A lone histidine sat among the leucines, glutamates and arginines of a mostly helical site on an archaeal cytochrome-c3 hydrogenase C-terminal domain-containing protein. This protein was the target, and the binder was a nanobody of 121 residues.

Target sequence: MCVPGCPAQGEHVAETLTHLVLTARGLLPIPELDEHNRPKFIFGKTAHENCPRAGTFAEGEFSEKFGEPYCMGLLGCKGPIAHCDVPRRGFVEGVGGCPTIGSICIGCTEPEFPDPPFSPFFRKAPPMIFTVEAFRDIKGKIYAILHRLKPRVI

Starting nanobody: QVQLQESGGGVVGPGGSLRLACAFSGRSFSSFNTAWFRQTPGEERDFVAAIFPLGGSTSYGDFVEGRFTITRDNAKNTVNLQMNFLKPEDTADYYCAALRVSSSLDVSQYWGQGTQVTVSS

Modelled complex:
């Protein structure tokens, strides 16, 4: 069973251990695990799915600089591929959180983290990441393509 | 001195909805994991849903299949179970529980008296 992060969020560790103790006492079922042995009740959804800025992503509004209030997908956010609930949960008792406070998700819960050796920087999420994970529905995919092809009127 | 009181049970037709509520009285609601279980006569209790006090992580029994939603309000000391698309198989007594694991791995558990849910065909 894996509780990933850099660092691991302390509530993730405590909740996982609590669930396991309750399972051992016959009170809760064995927690469901994903393909990377992470408990799904914490890691079942992506950071993007848990992000308060996901609404501006759905409207096609993206921040172009850190400090702007919109989705940071164009700034290298890996939220659509990272399985994590920190954007909703916060980092310490509801305080903090990566995209919630204006940082990007760096994908620290994912097997590919950190980027390959000898890179001096985390790699940006590929432009297609929002097409595969966050743009699964046809409307979101069409909107993203049309937005890139049309002259900006606003 | 920890006490739990369920409410909201009743009779409903198939496909109907009910909302169960659990009122917690006592100290330190925020230190308890809270859960719903159900039991039919002569059977062991089945796990329905659990919600953790911080972060709002939830877990559901396999039979729920996305039909139920557990929520909690730490300010009001309440736990709720929204039950949608009810089936006759969901007929049972529903129990609210408060569960705490100490640093020594001891488990404290407190149970409500239950509320009957009946889904008639």
């Amino acid at each position: 069973m894996c509780v990933p992060g850099c660092p691991a969020q302390g509530e993730h560790v405590a909740e996982t251990l609590t669930h396991l103790v309750l399972t051992a006492r016959g009170l809760l079922p064995i927690p469901e695990l994903d393909e990377h042995n992470r408990p799904k009740f914490i890691f079942g959804k992506t950071a993007h799915e848990n992000c308060p800025r996901a609404g501006t992503f759905a409207e096609g509004e993206f921040s172009e600089k850190f400090g702007e209030p919109y989705c940071m997908g164009l700034l290298g956010c890996k939220g659509p591929i990272a399985h994590c609930d920190v954007p909703r949960r916060g980092f310490v008792e509801g305080v903090g959180g990566c995209p919630t406070i204006g940082s990007i998700c760096i994908g620290c819960t994912e097997p590919e983290f950190p980027d390959p050796p000898f890179s001096p920087f985390f790699r940006k999420a590929p432009p297609m990441i929002f097409t595969v994970e966050a743009f699964r529905d046809i409307k979101g995919k069409i909107y993203a393509i049309l937005h890139r092809l049309k002259p900006r009127v606003i | 001195q920890v006490q739990l009181q369920e409410s909201g049970g009743g009779v409903v037709g198939p496909g109907g909805s009910l909302r169960l509520a659990c009122a917690f009285s006592g100290r330190s609601f925020s230190s308890f994991n809270t859960a719903w279980f159900r039991q039919t006569p002569g059977e062991e209790r089945d796990f329905v849903a659990a919600i953790f006090p911080l972060g709002g992580s939830t877990s559901y029994g396999d039979f729920v299949e996305g039909r139920f939603t557990i929520t909690r309000d730490n300010a009001k000391n309440t736990v709720n179970l929204q039950m949608n698309f009810l089936k006759p198989e969901d007929t049972a007594d529903y129990y609210c529980a408060a569960l705490r694991v100490s640093s020594s791995l001891d488990v404290s558990q407190y149970w409500g008296q239950g509320t009957q849910v009946t889904v008639s065909s």

Residues are numbered sequentially along each chain, not by an antibody scheme. All structures and outcomes here were computed, and no affinity was measured.

In the starting model, the nanobody's CDR2 loop lay against the target's Glu11, Glu15, Thr18, His19, Phe41, Arg88 and Arg89. CDR3 covered Thr18, Val21, Leu22, Arg25 and Leu27, while the binder's framework residues Phe37 and Phe47 rested on the target loop from Leu27 to Pro29. Each trial mutated the running best, initially this design, and was compared with it.

## Trial 1: G56Q

Gly56, in the binder's CDR2, only grazed the target's Arg88. Replacing it with glutamine left the ranking about the same, and the mutation was not kept. Gln56 was just as marginal a neighbor of Arg88, so the added side chain apparently found little to engage.

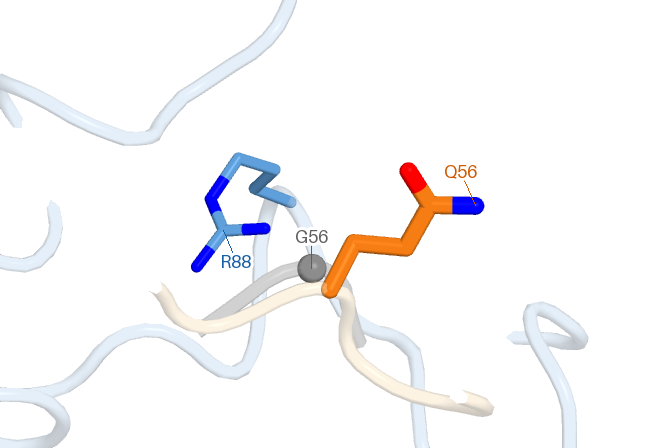
G56Q beside the target's Arg88, with the old side chain gray, the new one orange and target residues blue. Each close-up shows one of several predicted models, with close polar atoms joined by dashes; a bond that most other predictions lack is treated as absent in the text.

## Trial 2: L54N

L54N changed a CDR2 leucine that lay against the target's Glu11. The modelled interaction got weaker, and leucine stayed. Asn54 gave up that packing and hydrogen-bonded to the target's Glu15 instead. An exposed hydrogen bond competes with water, which may explain why it was a poor exchange.

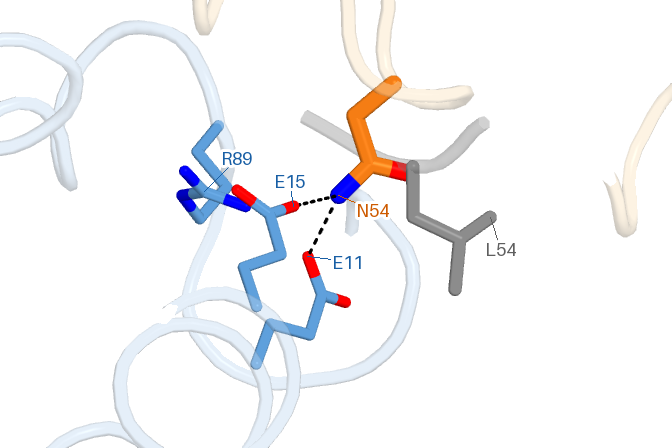
L54N with the target's Glu11, Glu15 and Arg89.

## Trial 3: L105Q

Leu105 of CDR3 made a backbone hydrogen bond to the target's Arg25. Glutamine in its place made no appreciable difference to the prediction and was set aside. The bond persisted, as might be expected of a contact that did not involve the binder's side chain.

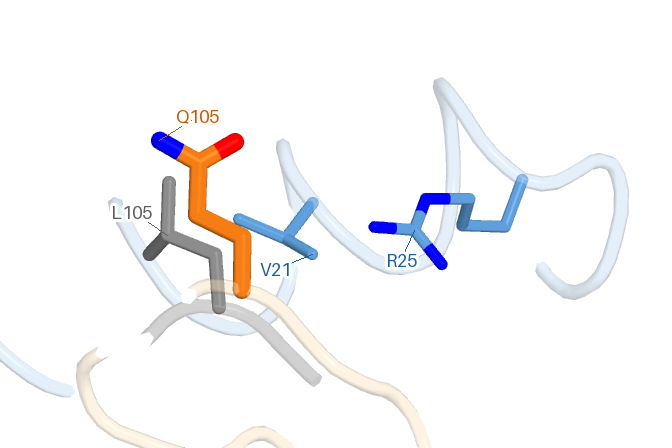
L105Q near the target's Val21 and Arg25.

## Trial 4: F52R

Arginine replaced Phe52, a CDR2 residue nestled against the target's Glu15, Thr18, His19 and Phe41. The variant came out ahead in the prediction and became the running best. Arg52 lost touch with Thr18 but still leaned on Glu15 and Phe41, and it hydrogen-bonded to His19. A long side chain with a positive tip plausibly suited this mixed aromatic and acidic patch.

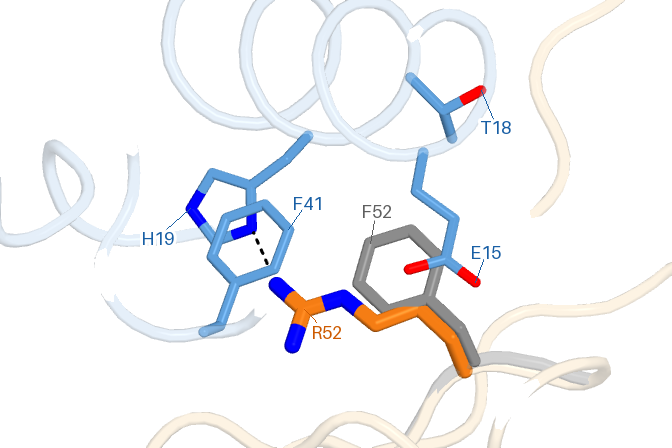
F52R among the target's Glu15, Thr18, His19 and Phe41.

## Trial 5: G55T

Gly55 in CDR2 was linked to the target's Arg88 by a backbone hydrogen bond. With threonine there, the design ranked about level, so glycine remained. Thr55 rested against the target's Arg89 but lacked the bond to Arg88. The binder's Arg52 also stopped packing on Glu15, and its Ser57 lost contacts with Glu15 and Phe41. Gain and losses may have cancelled.

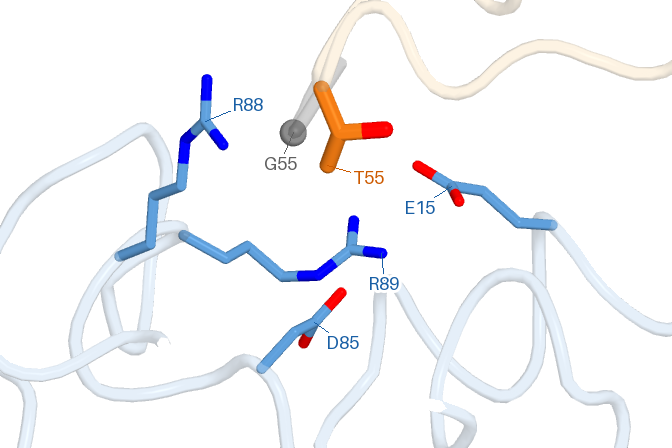
G55T with the target's Glu15, Asp85, Arg88 and Arg89.

## Trial 6: N33D

N33D put a negative charge on a CDR1 residue that brushed the target's Thr18 and Leu22. It ranked far lower and was discarded. Asp33 brushed the same residues, but the binder's Arg52 lost its bond to His19 and Leu54 its packing on Glu11, while Ser57 gained a bond to the backbone of the target's Phe41. A carboxylate is costly to shield from water, and beside this nonpolar surface it may have unsettled the fit.

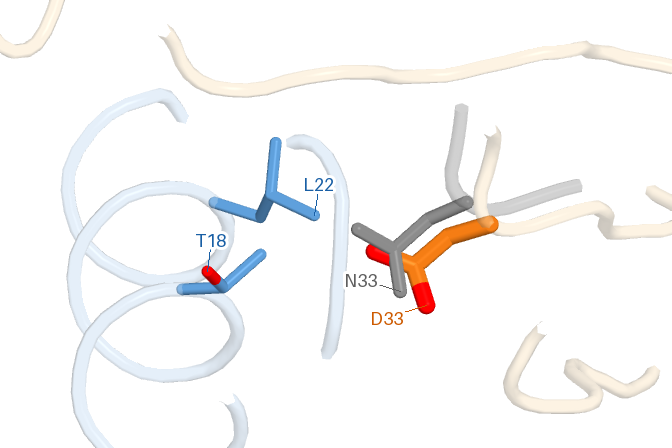
N33D beside the target's Thr18 and Leu22.

## Trial 7: T58Q

Thr58 of CDR2, in only faint contact with the target's Phe41, was lengthened to glutamine. The predicted interaction was essentially unchanged, and the running best stood. Gln58 made no more of Phe41 than threonine had, suggesting a position at the fringe of the interface.

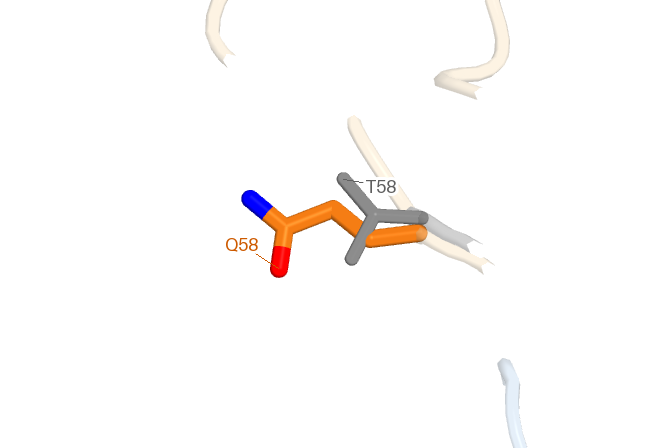
A close-up of T58Q, with no target residue near enough to be drawn.

## Trial 8: V107Y

Val107, in CDR3, fitted against the target's Leu22 and Arg25 and was exchanged for tyrosine. The design fell far behind in the prediction and was dropped. It could not be placed on the target with confidence, so its contacts were unknown. The ring was probably too large for the space that valine occupied.

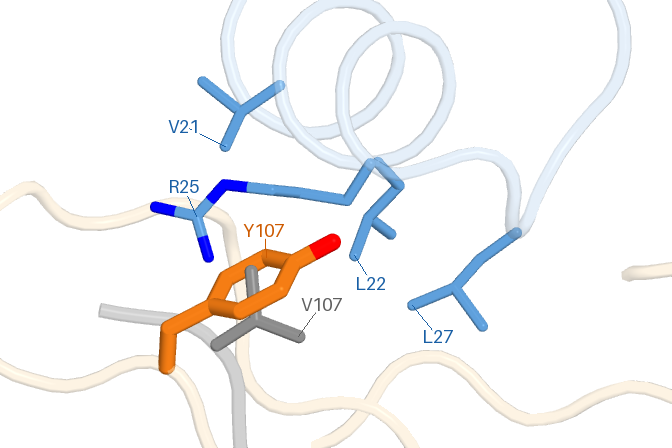
V107Y laid onto the earlier design's pose, with the target's Val21, Leu22, Arg25 and Leu27.

## Trial 9: V101Q

V101Q altered the CDR3 valine seated on the target's Thr18, Val21 and Leu22. This variant ranked much lower, and valine was retained. No reliable binding arrangement emerged. A longer, polar side chain seemed a poor match for this largely hydrophobic helix face, which offered its amide few partners.

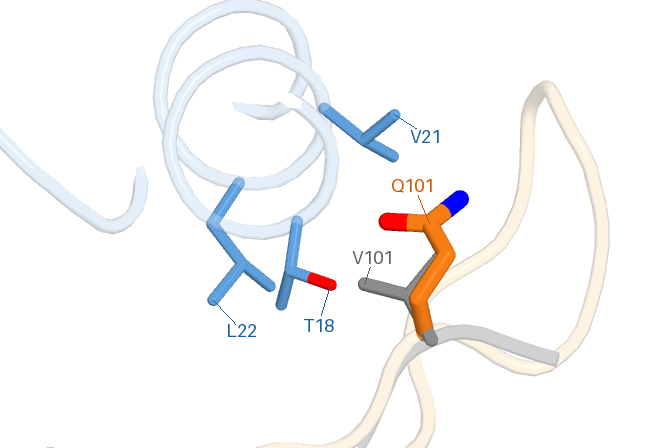
V101Q superimposed on the earlier design's pose, with the target's Thr18, Val21 and Leu22.

## Trial 10: V101A

The binder's Val101, still on the target's Thr18, Val21 and Leu22, was next shortened to alanine. The modelled interaction became much weaker, and the mutation was rejected. Ala101 reached only Val21. Elsewhere the binder's Asn33 settled onto Leu22 and Leu54 onto Glu15, but its Phe37 lost Leu27. Taken with the glutamine result, this suggested a need for both nonpolar character and enough bulk.

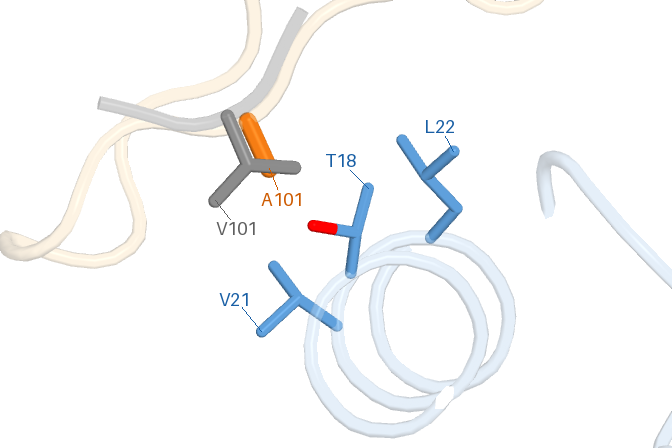
V101A facing the target's Thr18, Val21 and Leu22.

## Trial 11: G55S

Serine was tried in place of the binder's Gly55, whose backbone bonded to the target's Arg88. The ranking hardly moved, and serine was not adopted. Ser55 kept that bond and engaged the target's Glu15 through both backbone and side chain, while the binder's Ser57 lost its own bond to Glu15. The glutamate seemed merely to have changed partners.

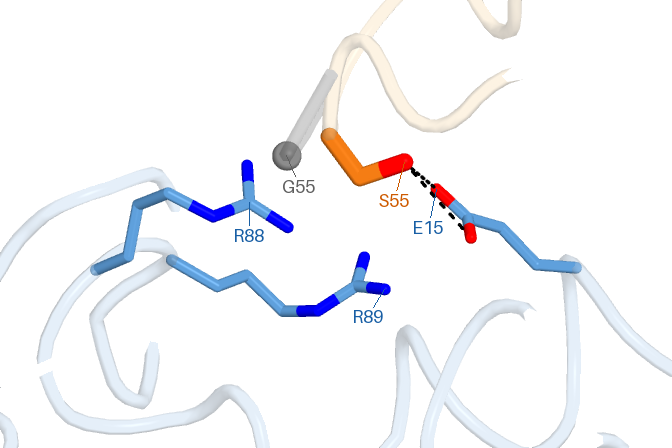
G55S with the target's Glu15, Arg88 and Arg89.

## Trial 12: L99V

Leu99 of CDR3 spanned the target's Leu22 and Leu27. Trimming it to valine sent the design far down the ranking, so leucine was kept. The complex could not be modelled confidently. Valine is hydrophobic too, but it is shorter and branches nearer the backbone, and it probably could not bridge the target leucines.

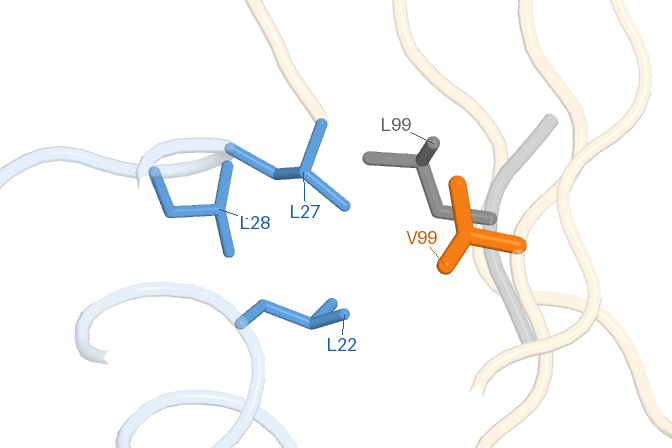
L99V near the target's Leu22, Leu27 and Leu28.

## Trial 13: N33L

Leucine replaced Asn33, the CDR1 residue skimming the target's Thr18 and Leu22. The modelled interaction got stronger, and N33L joined F52R in the running best. Leu33 made only light contact with the target's Leu22 and Leu28, so direct packing did not explain the gain. Given the aspartate result, these surroundings may simply have favored a nonpolar group.

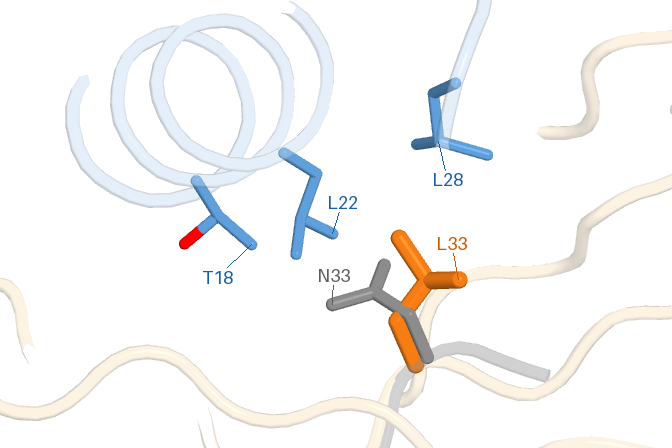
N33L with the target's Thr18, Leu22 and Leu28.

## Trial 14: G55I

G55I placed isoleucine at the CDR2 glycine bonded through its backbone to the target's Arg88. The design ranked higher, and the mutation was carried forward. Ile55 preserved the bond and packed against both Arg88 and Arg89, although the binder's Ser57 lost its bond to Glu15. Arginine has a hydrocarbon stem beneath its charge, and isoleucine probably covered these stems better than serine or threonine could.

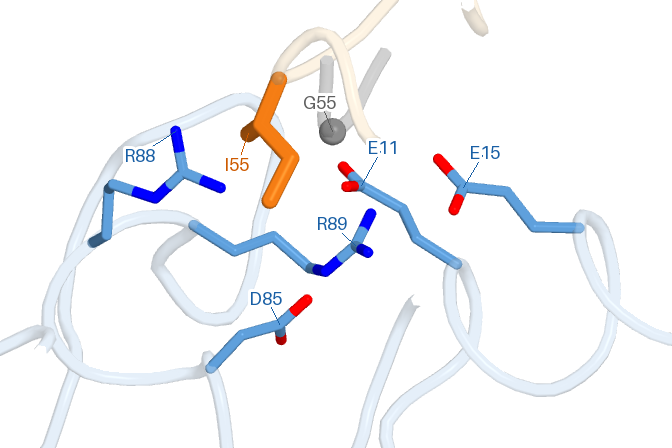
G55I among the target's Glu11, Glu15, Asp85, Arg88 and Arg89.

## Trial 15: R52N

The binder's Arg52, lying on the target's Glu15 and Phe41 and bonded to His19, was changed to asparagine. The variant came out far behind in the prediction, and arginine stayed. Asn52 made the same contacts, and the binder's Leu33 even gained packing on the target's Leu28, so the contacts alone did not account for the drop. Arginine's greater bulk, or its charge near Glu15, may have mattered more than the hydrogen bond.

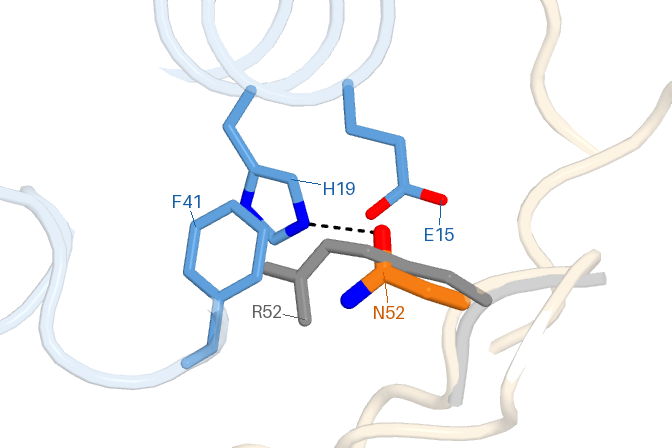
R52N with the target's Glu15, His19 and Phe41.

## Trial 16: L99N

Asparagine was substituted for Leu99, the CDR3 residue lying across the target's Leu22 and Leu27. The result ranked far lower and was not retained. Its position on the target was too uncertain to interpret. Asparagine branches like leucine but is smaller and polar, so this trial and L99V together pointed to a need for both reach and hydrophobicity.

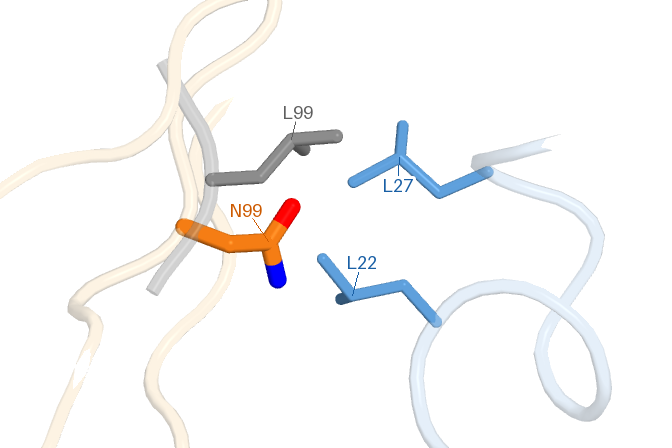
L99N beside the target's Leu22 and Leu27.

## What the predictions favored

The best design overall was N33L+F52R+G55I. It ranked far higher than the starting nanobody, and its interface was predicted with confidence.

Final nanobody: QVQLQESGGGVVGPGGSLRLACAFSGRSFSSFLTAWFRQTPGEERDFVAAIRPLIGSTSYGDFVEGRFTITRDNAKNTVNLQMNFLKPEDTADYYCAALRVSSSLDVSQYWGQGTQVTVSS

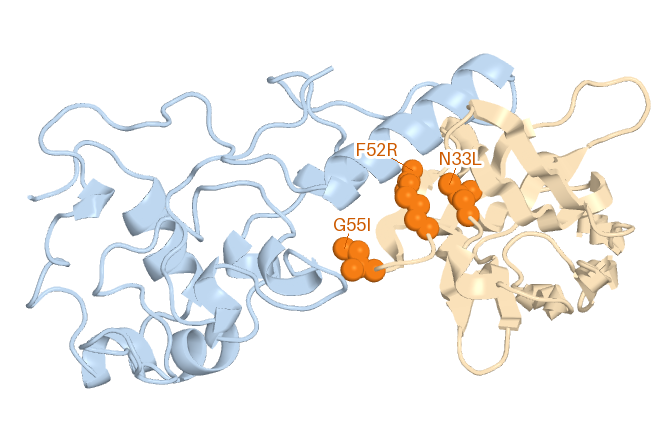
The final complex, with the target pale blue, the binder pale orange and the side chains that differ from the start as orange spheres.

The predictions favored a closely fitted hydrophobic core over the target's Thr18, Val21, Leu22 and Leu27, supplied by the binder's Leu99, Val101 and Val107. The framework's Phe37 and Phe47 extended this surface along the target loop, though neither was mutated. Nearby, binder position 33 did best with leucine.

On the more charged side of the site, the models preferred arginine at binder position 52, against the target's Glu15, His19 and Phe41. They also favored aliphatic side chains on charged target residues, with Leu54 on Glu11 and Ile55 on Arg88 and Arg89. Binder positions 56, 58 and 105 accepted glutamine without predicted benefit.

The changes to avoid, by these predictions, were a negative charge at binder position 33, a short polar residue at 52 or 54, a smaller or polar one at 99 or 101, and a bulky ring at 107.